Designing a nanobody against a bacterial phosphoesterase

The target is a bacterial phosphoesterase, or possibly one domain of it: MMRIGVLSDTHNNLPDSIPALFDGVDLILHAGDIESPQLLMRLQKVAPVIAVRGNMDPPFTPDPLPRFRMVPLEGKRVLVTHRVGNPKHPPRLLKERLQQVRPDVVVFGHTHHPCNERIGGILFFNPGTAGNMRDGRSLSVGFLEIDDGDIHGGVVYLDRHERF

The starting nanobody, numbered sequentially like the target, is: QVQLQESGGGLVQPGGSLTLSCAASGYNFSLYDVGWFRQAPGKENEGVAAIEDDGDTTTYADSVKGRFTISRDNAKDTVYLRMNSLKPEDTAIYYCASSQDIYRPRLTPSYWGQGTQVTVSS

All structures and binding outcomes here are computational estimates, and none has been measured.

What does L31V/Y103K do to the starting nanobody? It scores far below the start, which remains the working design. Binder L31 lay against target R92, and Y103 against target R53, P59 and R67. The variant has no reliable pose, but lysine beside those arginines could plausibly be repelled.

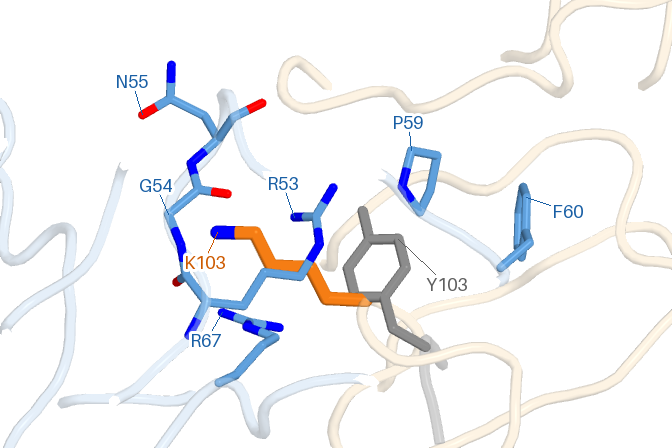
Y103K is overlaid on the earlier pose near target R53, P59 and R67, with the old side chain gray, the new one orange and target residues blue. Dashes in these pictures mark polar contacts in a single prediction; the description keeps to bonds found in a majority of the models.

How does D33Y/T59V/Q100L fare? It underperforms badly in silico, with no dependable placement. Binder T59 rested on target P59 and Q100 on target L93. D33 formed a salt bridge with target R67, and losing that charge pair may be costly, since tyrosine is neutral.

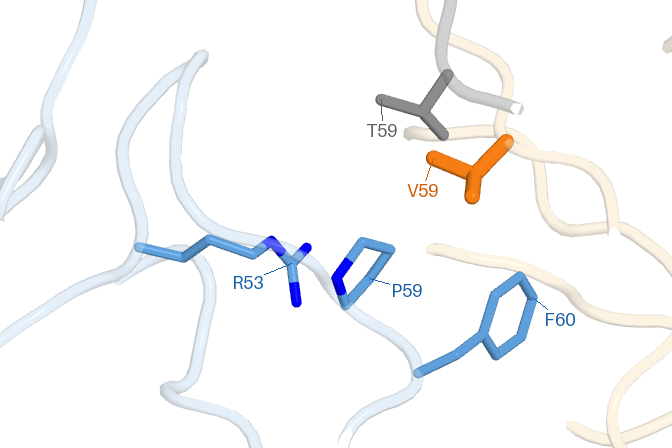
T59V is shown with target R53, P59 and F60.

And L31I/D54K/T57L? These mutations are predicted to impair binding severely, leaving the pose uncertain. Binder L31 touched target R92, while D54 made a salt bridge and T57 a hydrogen bond to target R83. Lysine reverses the charge facing that arginine, a likely liability.

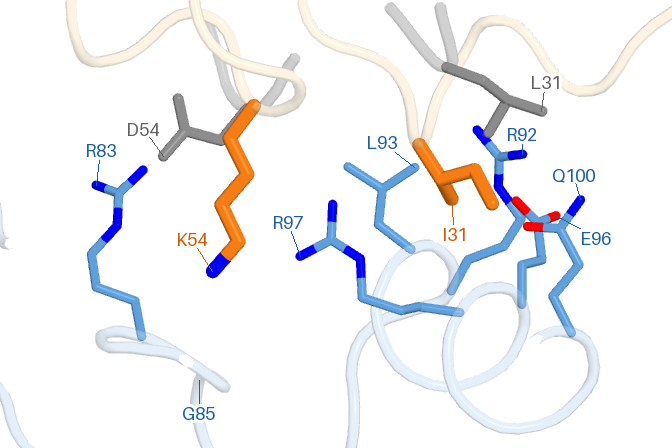
L31I and D54K are shown near target R83, R92 and L93.

What about D56E/T57V/Y103Q? This variant far outperforms the start in silico and becomes the working design. Binder D56 had no steady contact, and E56 only grazes target R83. V57 trades threonine's hydrogen bond for packing against target N55 and R83. Q103 keeps tyrosine's contacts with target R53 and P59 and leaves R67, but now touches F60 and hydrogen bonds to its backbone.

Elsewhere, binder E52 gains a salt bridge to target R83, D101 gains one to target R53, and D54 meets target P91. The slimmer glutamine may let the loops settle better, though no single mutation can take the credit.

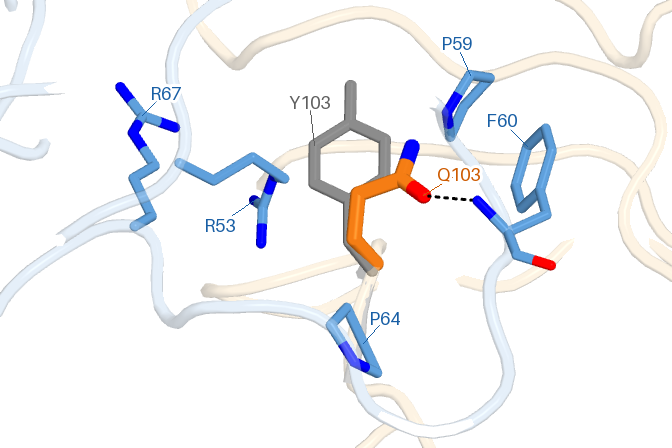
Y103Q is shown with target R53, P59, F60 and R67.

Where does V57T/Q103Y/R104N land? It lands far below the working design, without a trustworthy pose. Two mutations undo the changes that brought packing on target N55 and the bond to target F60. The third shortens binder R104, whose long chain lay along target P64 and P66.

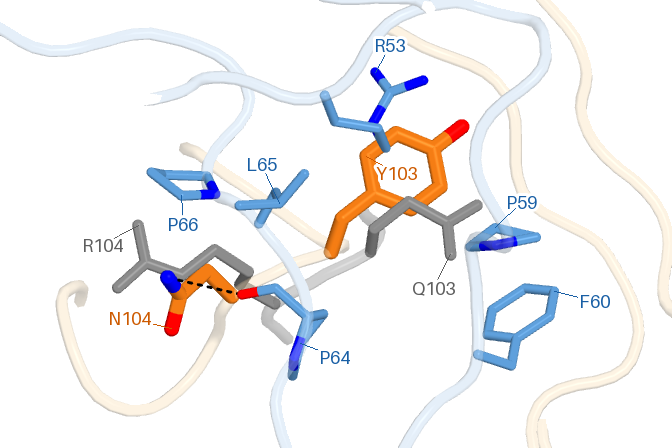
Q103Y and R104N are shown with target P59, F60, P64 and P66.

What follows from D54E/V57Y/D101N? Predicted binding is greatly impaired, and no clear pose emerges. Binder D54 paired with target R83, and glutamate keeps that charge at a longer reach. Tyrosine may crowd the spot V57 occupied by target N55 and R83, while N101 lacks the charge that paired with target R53.

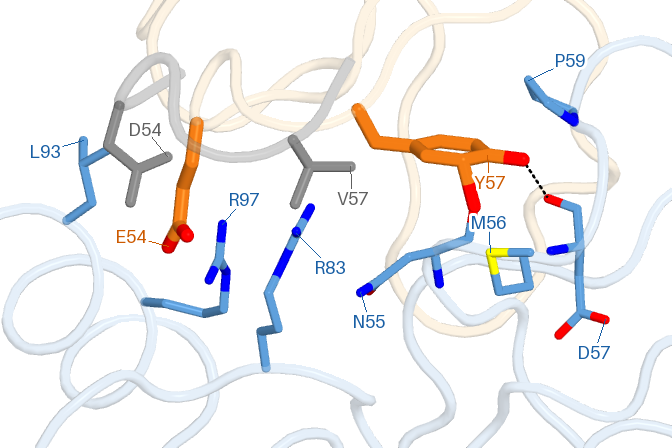
V57Y and D54E are shown near target N55, R83 and L93.

How does N28S/D101L/R104L compare? It strongly underperforms in silico and cannot be placed with confidence. Binder N28 merely brushed target R92, and R104 lay on the target's prolines. D101 may be the larger loss, because leucine's side chain can replace neither its salt bridge to target R53 nor its hydrogen bonding capacity near the target R67 backbone.

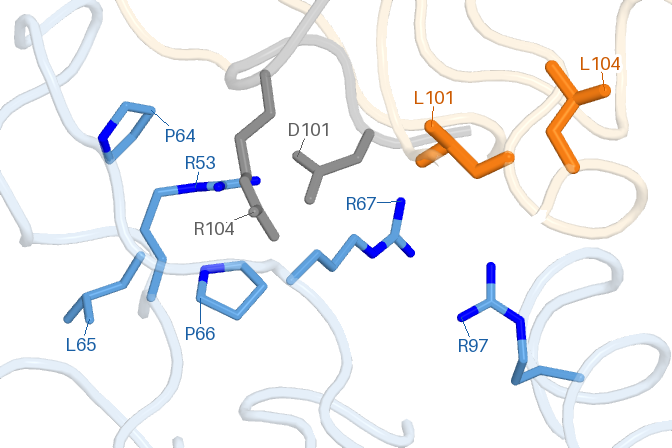
D101L and R104L are overlaid on the earlier pose near target R53, P64, P66 and R67.

What is the effect of L31Y/D33E? The pair scores far below the working design, with its pose unresolved. Glutamate preserves the charge that binder D33 offered target R67, whereas tyrosine adds a large ring where L31 met target R92. Either bulk or extra reach could be responsible.

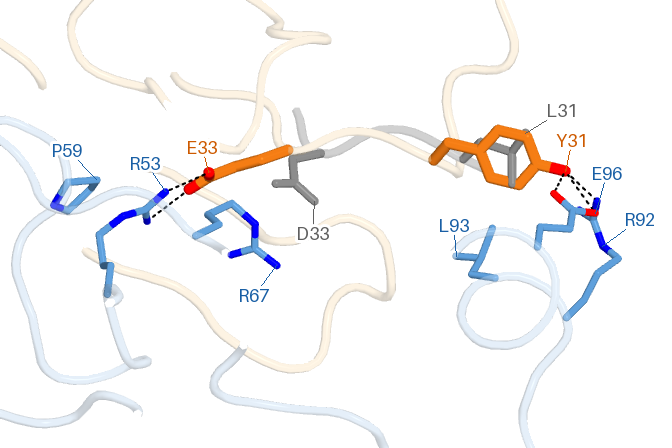
L31Y and D33E are shown with target R53, R67, R92 and L93.

And E52M/E56W/V57T? A large loss of binding is predicted, with no convincing complex. Binder E52 bridged target R67 and R83, which uncharged methionine cannot do. Tryptophan also puts bulk where E56 skimmed target R83, and threonine replaces the valine that nestled against target N55 and R83.

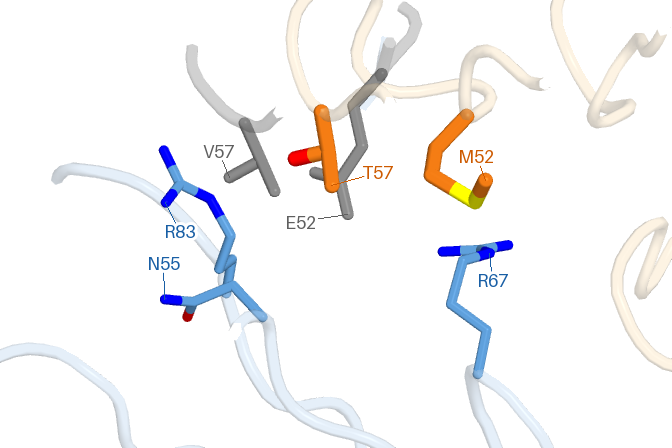
E52M and V57T are shown with target N55, R67 and R83.

What happens with S30T/D33E/T59A? It outperforms the working design in silico and takes its place. Binder T30 keeps serine's hydrogen bond to target R92, and A59 still touches target P59. E33 retains the salt bridge to target R67 and now also lies against it, perhaps thanks to its extra carbon. Since D33E is tolerated here, L31Y becomes the likelier culprit in their earlier pairing.

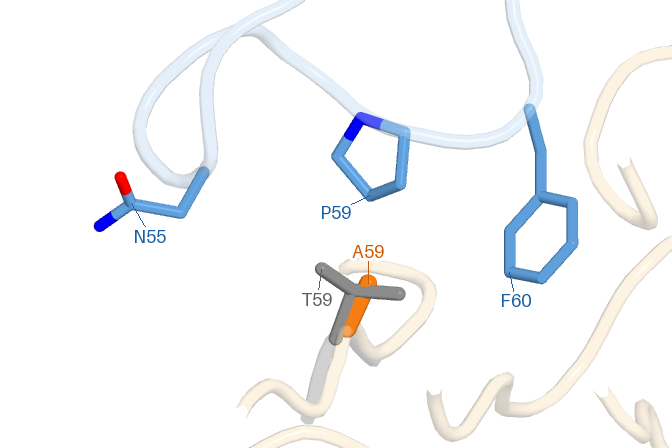
T59A is shown with target N55, P59 and F60.

How does L31Y/R104Y perform? It scores far below the new working design and yields no reliable pose. Broad rings replace binder L31 at target R92 and R104 at target P64 and P66. Tyrosine often stacks well on arginine or proline, but there may be too little room here.

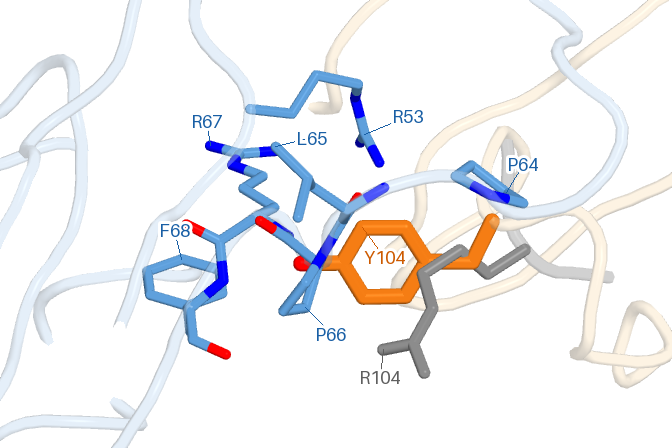
R104Y is overlaid on the earlier pose near target P64 and P66.

What about L31Y/V34A/R104Y? This too is predicted to impair binding greatly, and its placement is uncertain. Binder V34 had no steady target contact. Trimming it does not rescue the two tyrosines, which again replace the side chains that met target R92, P64 and P66.

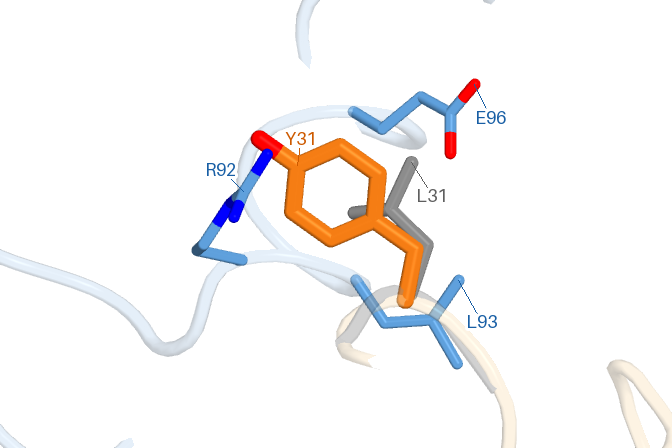
L31Y is overlaid on the earlier pose near target R92, L93 and E96.

What comes of Q100E/Q103Y? It underperforms by a wide margin in silico. Binder Q100 sat against target L93, whereas E100 loses that contact and only brushes target R97. Y103 still touches target R53 and P59 but lacks glutamine's hydrogen bond to the F60 backbone. Binder E33 gains a salt bridge to target R53, which apparently cannot make up for these losses.

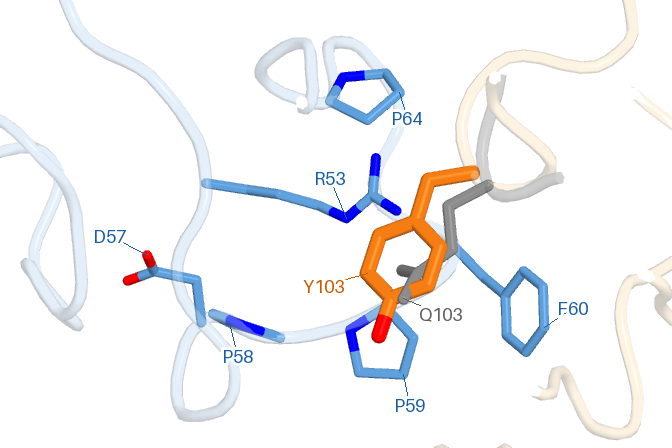
Q103Y is shown with target R53, P59 and F60.

How does L31A/E56L fare? It scores above the working design and is carried forward. Binder A31 still contacts target R92, L56 grazes target R83 much as glutamate did, and binder N28 gains a hydrogen bond to target E96. A smaller residue at 31 may let CDR1 approach the target's helix, consistent with the poor results of variants carrying valine, isoleucine or tyrosine there. Neither mutation is tested alone, however.

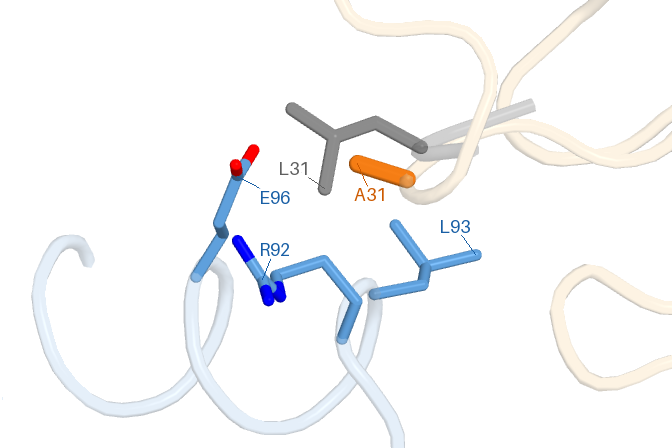
L31A is shown with target R92, L93 and E96.

What does E33Y/D53G/R104V do? It is predicted to impair binding sharply, with no dependable pose. Binder E33 and D53 both formed salt bridges to target R67, and D53 also touched target L93 and hydrogen bonded to its backbone. Removing both acids probably leaves R67 poorly matched, while valine has less reach than R104 had toward the target's prolines.

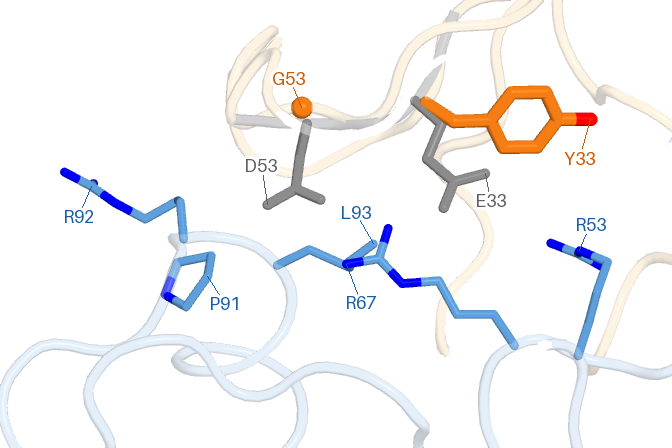
D53G and E33Y are overlaid on the earlier pose near target R53, R67 and L93.

And Q100N/D101V? The variant falls far below the working design in silico, and its pose is unclear. Binder Q100 rests on target L93 and, in the working design, hydrogen bonds to target R97; asparagine may be too short for both. Valine removes the charge with which D101 paired with target R53.

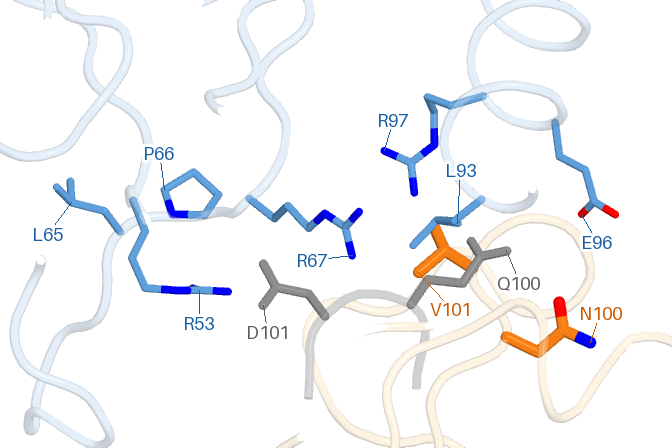
D101V and Q100N are overlaid on the earlier pose near target R53, R67, L93 and R97.

Where does D53Y/V57F/R104K stand? It underperforms heavily in silico, without a credible placement. Tyrosine removes the acid with which binder D53 engaged target R67, and phenylalanine may overfill the site of V57 by target N55 and R83. Lysine keeps the charge of R104 but may cover target P64 and P66 less well.

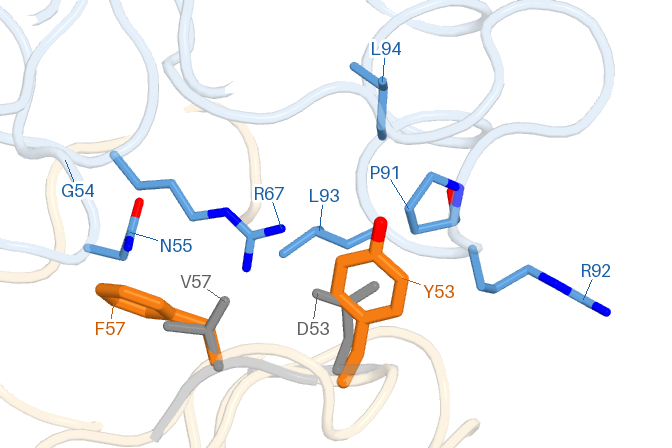
D53Y and V57F are overlaid on the earlier pose near target N55, R67 and L93.

The best design overall carries S30T/L31A/D33E/D56L/T57V/T59A/Y103Q. It scores far above the start, and its interface is predicted with confidence: QVQLQESGGGLVQPGGSLTLSCAASGYNFTAYEVGWFRQAPGKENEGVAAIEDDGLVTAYADSVKGRFTISRDNAKDTVYLRMNSLKPEDTAIYYCASSQDIQRPRLTPSYWGQGTQVTVSS

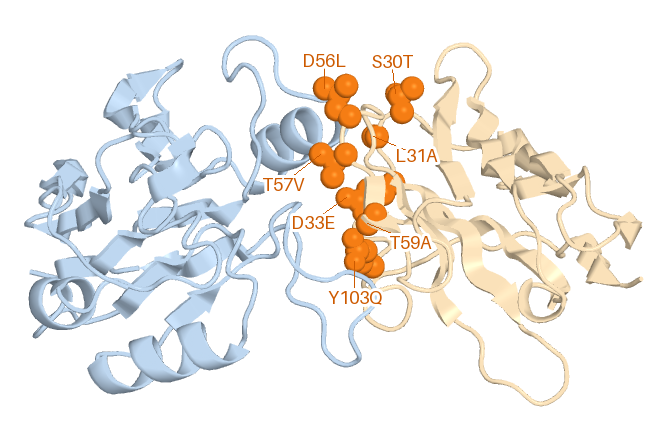
The whole final complex is shown with the target pale blue, the binder pale orange and side chains differing from the start as orange spheres.

Against this target, the predictions favor acidic side chains facing its loop arginines. Binder E33, E52 and D53 surround target R67, E52 and D54 pair with target R83, and D101 pairs with target R53. They also favor glutamine at binder 103, bonding to the target F60 backbone, and at 100, reaching target L93 and R97, with binder N28 bonding to target E96.

The favored packing residues are mostly compact: binder A31 at target R92, V57 at target N55 and R83, and A59 at target P59. Larger ones stay as they began, with framework F37 on target F60 and R104 along target P64 and P66. Position 56 is peripheral and accepts an acid or leucine.

The predictions argue against neutralizing or reversing the interface acids, placing aromatic rings at binder 31 or 57, restoring tyrosine at 103, and replacing R104. Because every variant combines mutations, each preference for a single position remains an inference.